# A minibinder against a Tubulinosematidae eL8/eL30/eS12/Gadd45 domain protein

The target is the ribosomal protein eL8/eL30/eS12/Gadd45 domain-containing protein from Tubulinosematidae.

Target sequence: MSEEQSSLNLALSQVFSVAKGHNQLVVGFRQVASILQREKPKFVCIAKDMESQANSILLALCKKSEIPVIYIETRKELASLAGKGGKIGVIALKDFVFATTGRSFISNLLKDMTLSNQ

Starting binder: NNEVSDKEWKKTLKNIFFAVLDALLEQGKITKKQKKKKEKVVKKLLKEMKFSDEEEEEIKEFPYMLKKILKQ

This is the structural model for those sequences.
Amino acid sequence: MSEEQSSLNLALSQVFSVAKGHNQLVVGFRQVASILQREKPKFVCIAKDMESQANSILLALCKKSEIPVIYIETRKELASLAGKGGKIGVIALKDFVFATTGRSFISNLLKDMTLSNQ
Amino acid sequence: NNEVSDKEWKKTLKNIFFAVLDALLEQGKITKKQKKKKEKVVKKLLKEMKFSDEEEEEIKEFPYMLKKILKQ
């Protein structure tokens, strides 16, 4: 695991923990796909090993609403970042709630991703 | 909270599949007549759909349904 991936994982773990405590973390395919119909979360994490058609639809929904996507390698890793066992294919963050080091890291990452894609 | 009822999930799936069909029509991959036929398949599949408490089984239903819709 690279230093950049370790820093991202630490930031996501922190941000997910805060969001979870304030009902701002949305977990699961059904749940995330449904909120994308009516809300604009701050970003969505998708596990690369989630079923490919479900992955593609989530990505398309995110692009349509201009929602940033962060990829995590596996569903097991994504579940761990949310402090859960098992496997989770997708998580959405509705709001950061607090100014944290993790929030700052992710916000800069998302800005860099947007600039790189232009 | 963020729980999604079976009824709300059916509505979400219908909207997603209809959006896919709209995209295919816009891309010229299907005709308006074909889109209407496929919309009927979507409604039938959702009416007959059985829900699972396990996300892994529910996610597996998605490619199956999409395959059936696109074959028609």
């Amino acid at each position: 695991m690279s230093e950049e991936q370790s820093s991202l994982n630490l930031a996501l773990s922190q941000v997910f923990s805060v969001a979870k405590g304030h009902n701002q973390l949305v977990v699961g395919f059904r749940q995330v796909a449904s909120i994308l119909q009516r809300e604009k979360p701050k970003f969505v994490c998708i596990a690369k090993d989630m079923e490919s058609q479900a992955n593609s639809i989530l990505l398309a929904l995110c692009k349509k609403s201009e929602i940033p996507v962060i990829y995590i390698e596996t569903r097991k890793e994504l579940a761990s970042l949310a402090g859960k066992g098992g496997k989770i294919g997708v998580i959405a963050l509705k709001d950061f709630v607090f100014a944290t080091t993790g929030r700052s890291f992710i916000s800069n990452l998302l800005k860099d991703m947007t600039l790189s894609n232009q | 909270n963020n729980e999604v009822s079976d009824k709300e999930w059916k509505k979400t799936l219908k909207n997603i599949f209809f959006a896919v069909l709209d995209a295919l029509l816009e891309q010229g991959k299907i005709t308006k007549k074909q889109k209407k036929k496929k919309e009927k398949v979507v409604k039938k599949l959702l009416k007959e759909m059985k829900f699972s408490d396990e996300e892994e089984e529910e996610i597996k239903e998605f490619p199956y349904m999409l395959k059936k819709i696109l074959k028609q």

All structures and binding outcomes here are computed predictions, not measurements.

## Helix 1 and the loops

With Thr12Val, predicted association seems to hold relative to the starting design, our first template. In helix 1, the binder's Thr12 lies against target Ala33, Ser34 and Gln37 and hydrogen-bonds to Ser34. Valine, similar in shape but without the hydroxyl, keeps only the packing on Ser34 and Gln37. A new contact between binder Ile59 and target Ala54 may help offset the losses. The template keeps threonine.

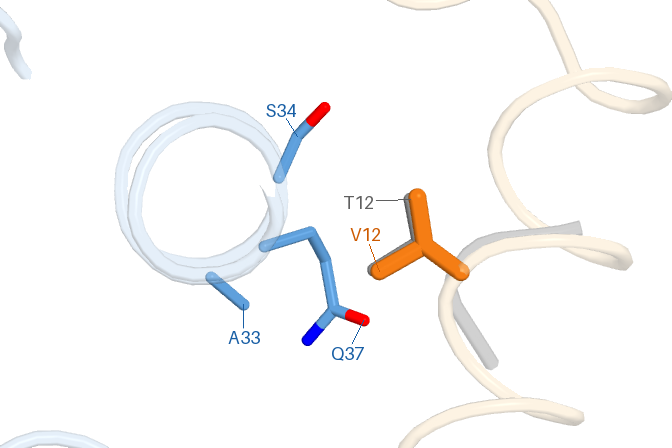
Thr12Val beside target Ala33, Ser34 and Gln37, with the old side chain gray, the new one orange and target residues blue. Dashes in these pictures mark polar contacts in a single prediction; the text counts only contacts that most of the models share.

The Phe51Met mutant shows essentially no change in predicted affinity and is set aside. Either side chain at this loop position only grazes target Arg30, so there is little interface to alter.

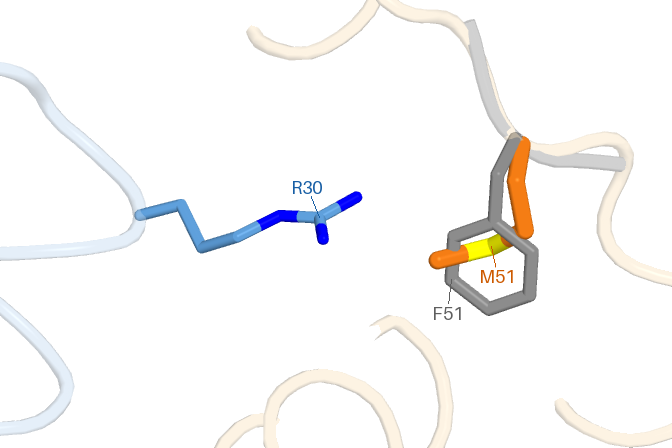
Phe51Met near target Arg30.

The modeled complex suggests that Thr12Gln leaves binding about where the template has it. Glutamine's amide preserves the hydrogen bond to target Ser34, and the side chain still meets Gln37, though no longer Ala33. Nearby, binder Glu8 loses its salt bridge to target Arg38. Threonine stays.

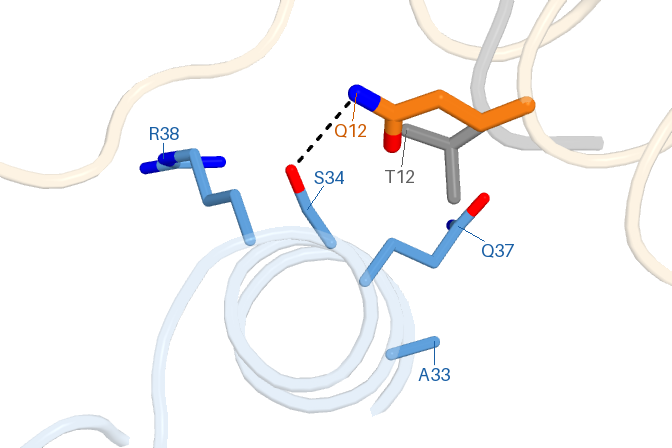
Thr12Gln with target Ala33, Ser34, Gln37 and Arg38.

For Val4Ile, computed affinity makes no real departure from the template. Both residues, in the binder's N-terminal loop, rest on target Arg30, Gln31 and Ser34 and make a backbone hydrogen bond to Arg30. The extra carbon finds no new partner, and valine is retained.

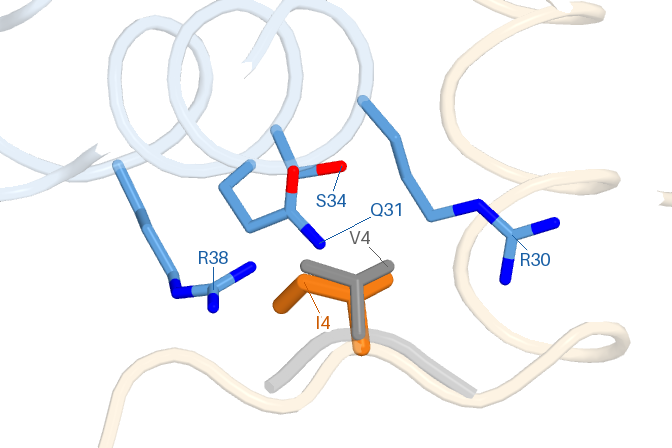
Val4Ile among target Arg30, Gln31, Ser34 and Arg38.

## Helix 3 at target Phe29, and the periphery

Taken on its own, Ile59Val appears to favor binding in the prediction. This helix 3 residue keeps its hydrophobic contact with target Phe29 and now also touches Glu51, perhaps because a shorter side chain lets the helix settle differently. Farther off, binder Asn1 gains a backbone hydrogen bond to target Asn23. This mutant becomes the template.

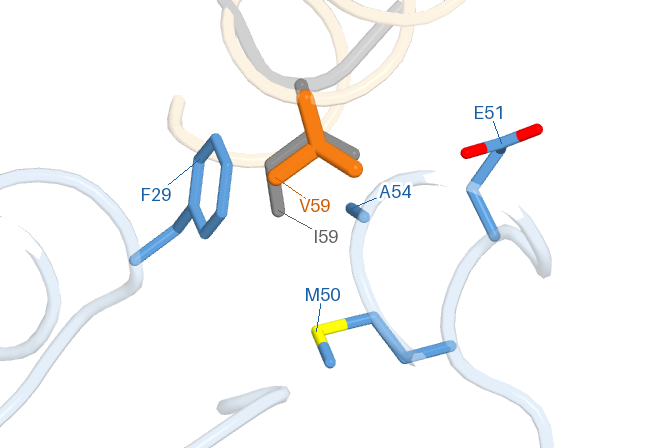
Ile59Val with target Phe29, Met50, Glu51 and Ala54.

Once Ala23Asp is introduced, the binder is predicted to be much weaker. Ala23, in helix 1, has no consistent contact with the target, yet the mutant cannot be placed reliably. Contacts do not explain this, although a charge here might disturb the binder's own fold. Alanine stays.

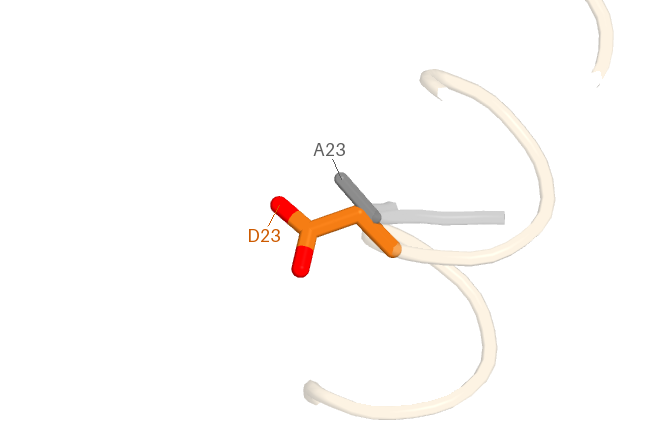
Ala23Asp, with no target residue close enough to draw.

With Ser5Pro, predicted association seems to deteriorate sharply, and the substitution is dropped. Ser5 only brushes target Arg30, but with proline the binding mode becomes uncertain. Proline restricts the backbone and may misalign the binder's flanking Val4 and Asp6, which both engage that arginine.

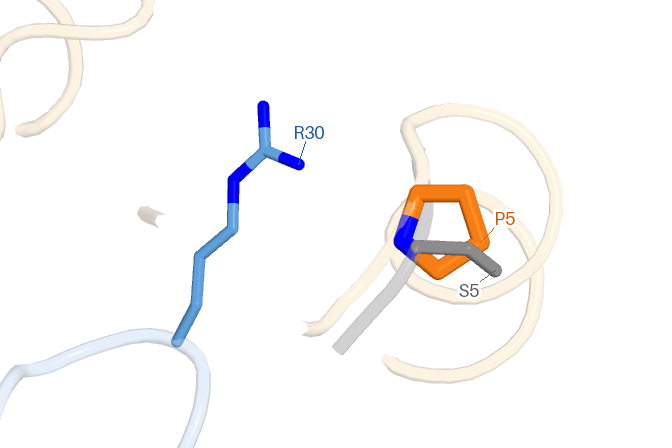
Ser5Pro next to target Arg30.

The Glu3Ala mutant shows a loss in predicted affinity and is not kept. Neither residue holds a steady contact from this loop position, but the hydrogen bond from binder Asn1 to target Asn23 disappears, suggesting an indirect effect on the N-terminus.

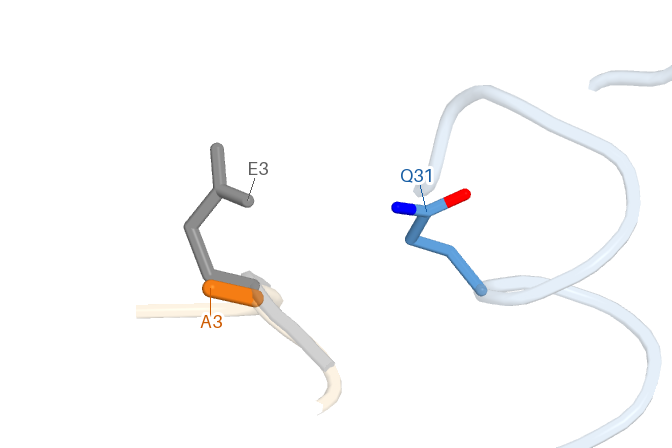
Glu3Ala near target Gln31.

The modeled complex suggests that Lys50Glu loosens binding, so lysine remains. This loop residue makes no lasting target contact with either charge. Binder Asn1 again loses its bond to target Asn23, and binder Pro63 leaves target Gln53, but how the charge reversal would cause this is unclear.

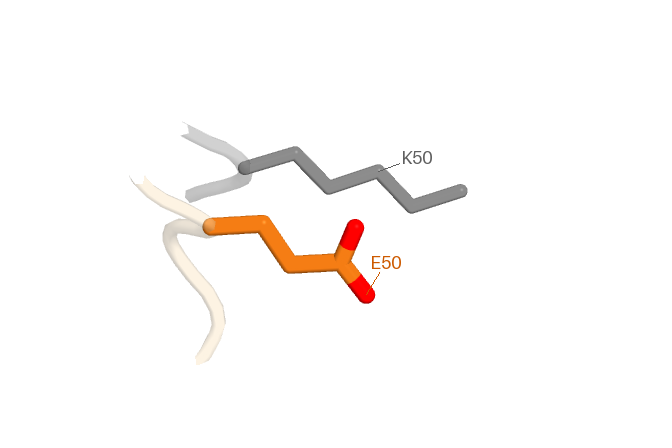
Lys50Glu, with no target residue within drawing distance.

## Along the target helix from Phe29 to Arg38

For Thr12Arg, computed affinity falls far below that of the template, which stands. Threonine fits against target Ala33 and Ser34, whereas arginine yields no dependable complex. Since glutamine is tolerated in the starting design, the trouble may be arginine's still greater length or its positive charge near target Arg38.

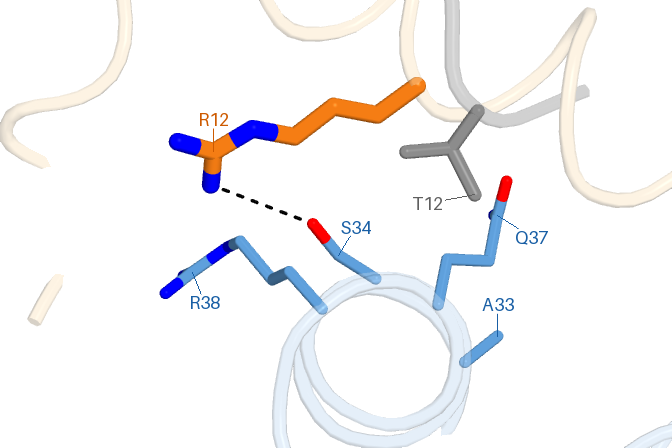
Thr12Arg facing target Ala33, Ser34, Gln37 and Arg38.

By itself, Glu58Asp appears to strengthen predicted binding. The shorter acid in helix 3 still lies against target Arg30 but gives up the salt bridge. Binder Glu8 gains contact with target Ser34, while binder Asn1, Glu55 and Val59 each lose an interaction. These contacts do not readily account for the gain. Asp58 joins Val59 in the template.

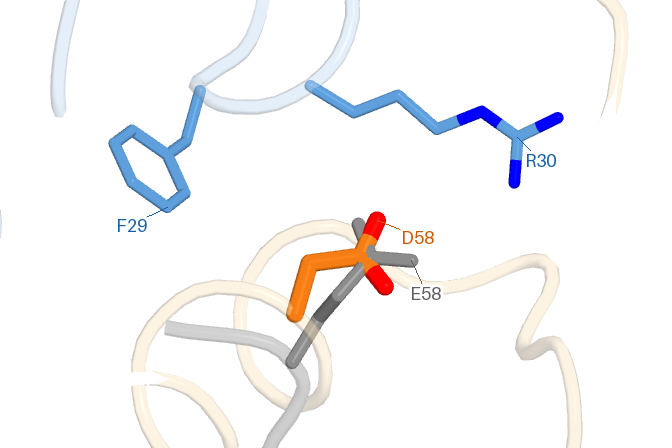
Glu58Asp beside target Phe29 and Arg30.

Once Thr12Val is introduced into this newer template, the binder is expected to be far weaker. As before, valine loses target Ala33 and the hydrogen bond to Ser34. Binder Asn2 also loses hydrogen bonds to target Asn23 and Lys94, and binder Glu8 comes off Ser34, although binder Asp58 gains a salt bridge to target Arg30. The same substitution is neutral in the starting design, so the hydroxyl may matter more with Val59 and Asp58 present. Thr12 is retained.

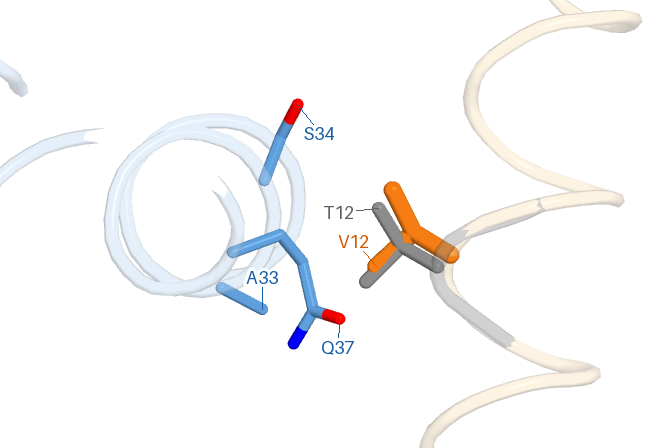
Thr12Val against target Ala33, Ser34 and Gln37.

With Trp9Glu, modeled association seems to deteriorate severely. The binder's tryptophan extends from helix 1 across target Phe29, Arg30 and Ala33, and without it no convincing bound arrangement emerges. A small, charged glutamate presumably cannot replace that broad nonpolar surface, even with an arginine nearby. Tryptophan stays.

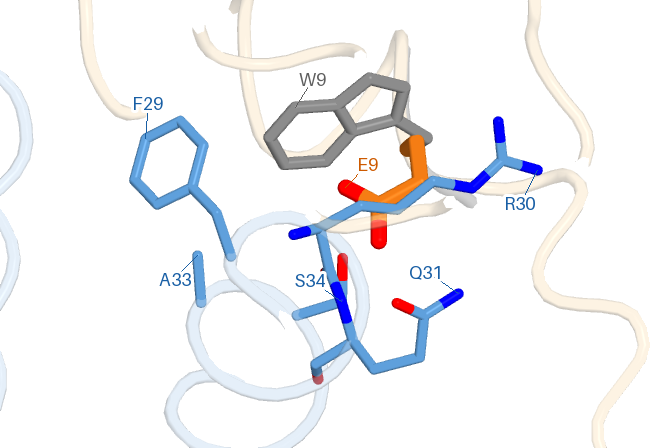
Trp9Glu laid onto the earlier design's pose, with target Phe29, Arg30, Gln31, Ala33 and Ser34.

## The N-terminal loop at target Asn23 to Val26

The Asn2Asp mutant loses predicted affinity and is discarded. Binder Asn2 hydrogen-bonds to the backbone of target Asn23 and Leu25 and to Lys94, while aspartate retains only the packing against target Val26. The likely reason is that an amide can donate hydrogen bonds to backbone carbonyls and a carboxylate cannot.

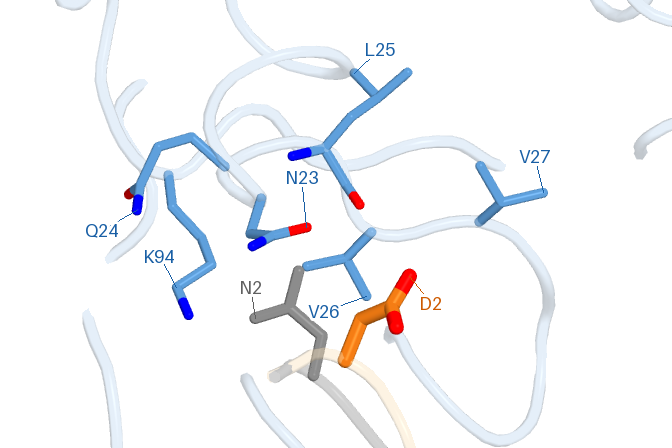
Asn2Asp with target Asn23, Leu25, Val26 and Lys94.

## Around target Glu51 to Leu61, and Arg75

The modeling suggests that Leu66Lys greatly loosens binding, so leucine is kept. Leu66, in helix 3, only skims target Gln53, yet the mutant has no well-defined position on the target. So slight a contact hardly explains the loss; leucine may instead support the binder's own helical packing.

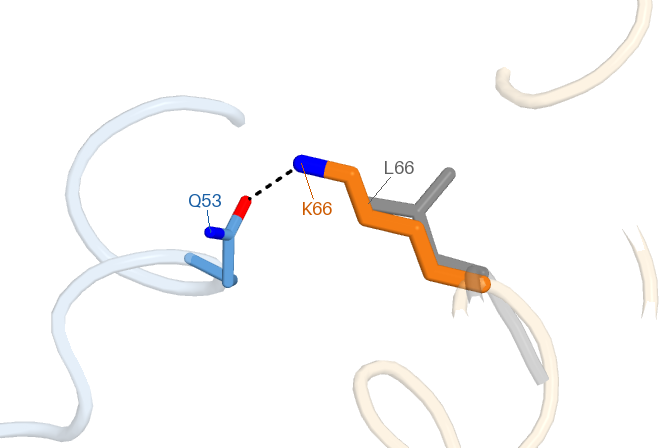
Leu66Lys near target Gln53.

For Ile16Met, computed affinity declines steeply from the template. Binder Ile16, in helix 1, sits against target Ile57, and the methionine mutant gives no trustworthy placement. Both side chains are hydrophobic, so the site probably depends on isoleucine's compact, branched shape. The template is unchanged.

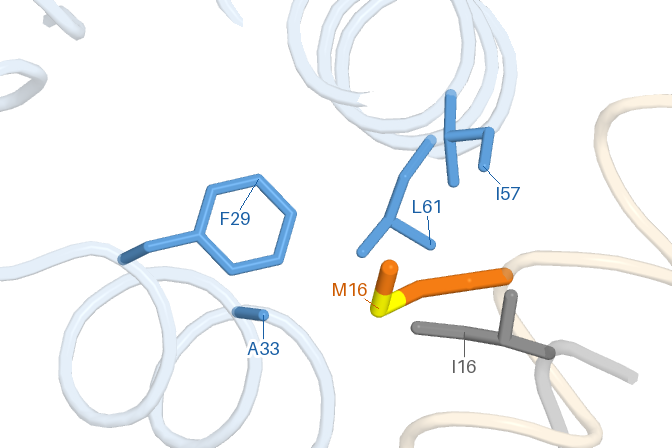
Ile16Met among target Phe29, Ala33, Ile57 and Leu61.

Taken on its own, Pro63Val appears to favor predicted binding strongly. Valine touches target Glu51 just as proline does, and the gains lie earlier in helix 3: binder Glu55 picks up packing with target Phe29 and Ile88, and binder Val59 regains Glu51. Binder Ser5 loses a backbone hydrogen bond to target Arg30. Replacing proline restores a backbone NH, which may let the helix sit more evenly on the target. Val63 enters the template.

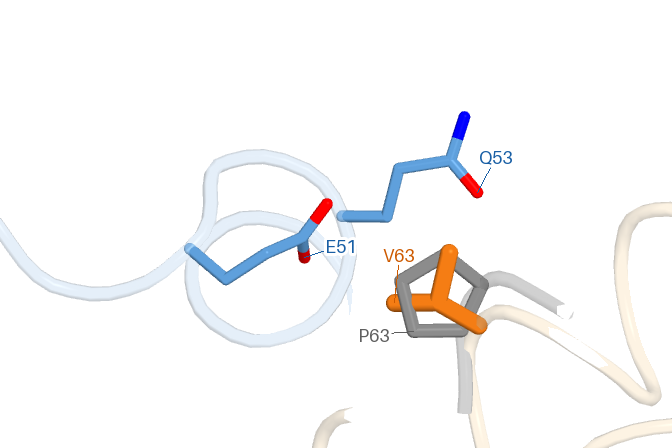
Pro63Val beside target Glu51 and Gln53.

Once Glu56Lys is introduced, the binder is predicted to be neither appreciably tighter nor weaker. Glu56, in helix 3, forms a salt bridge with target Arg75 in the starting design but scarcely reaches it in this template, so there is probably little to lose. Lysine finds no stable partner and is not carried forward.

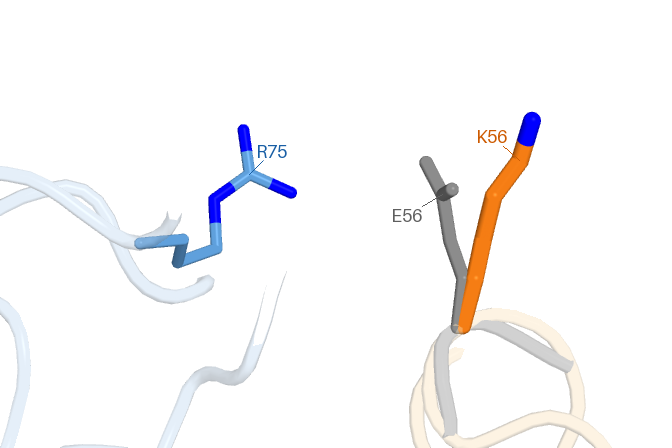
Glu56Lys near target Arg75.

## The whole interface

The best design carries Glu58Asp, Ile59Val and Pro63Val, and is predicted to bind far better than the starting binder.

Its sequence: NNEVSDKEWKKTLKNIFFAVLDALLEQGKITKKQKKKKEKVVKKLLKEMKFSDEEEEDVKEFVYMLKKILKQ

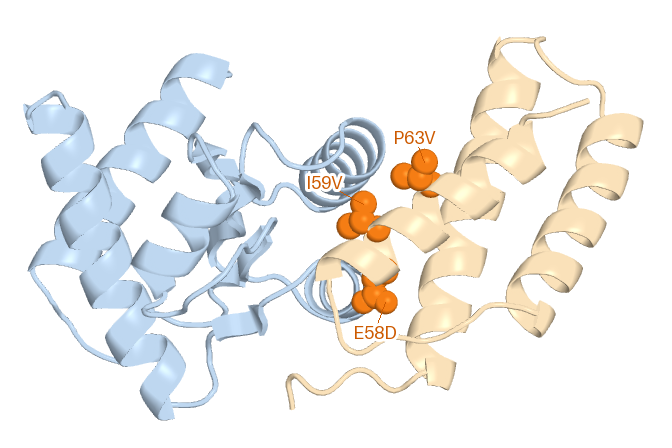
The final complex, with the target pale blue, the binder pale orange and side chains that differ from the start as orange spheres.

The predictions favor a binder that covers target Phe29, Ile57 and their neighbors with well-fitted nonpolar side chains: a large aromatic at Trp9, a branched Ile16, and Phe62, which makes broad contact but is not tested here. Polar groups hold the surroundings. Binder Asn2 offers an amide to the target backbone, and Thr12 offers a small hydroxyl-bearing side chain to target Ser34. The binder's untested acids Asp6 and Glu8 pair with target Arg30 and Arg38, while its Glu55 hydrogen-bonds to the backbone of target Phe29 and Gly89.

All the predicted gains come from helix 3, with shorter side chains at 58 and 59 and valine in place of proline at 63. The predictions disfavor the charges tried at binder positions 2, 9, 12, 23 and 66, proline at 5, methionine at 16, and the replacements tried for Glu3 and Lys50, even though several of these sites have little or no target contact. They also favor keeping Thr12, where valine is tolerated in one template and costly in another.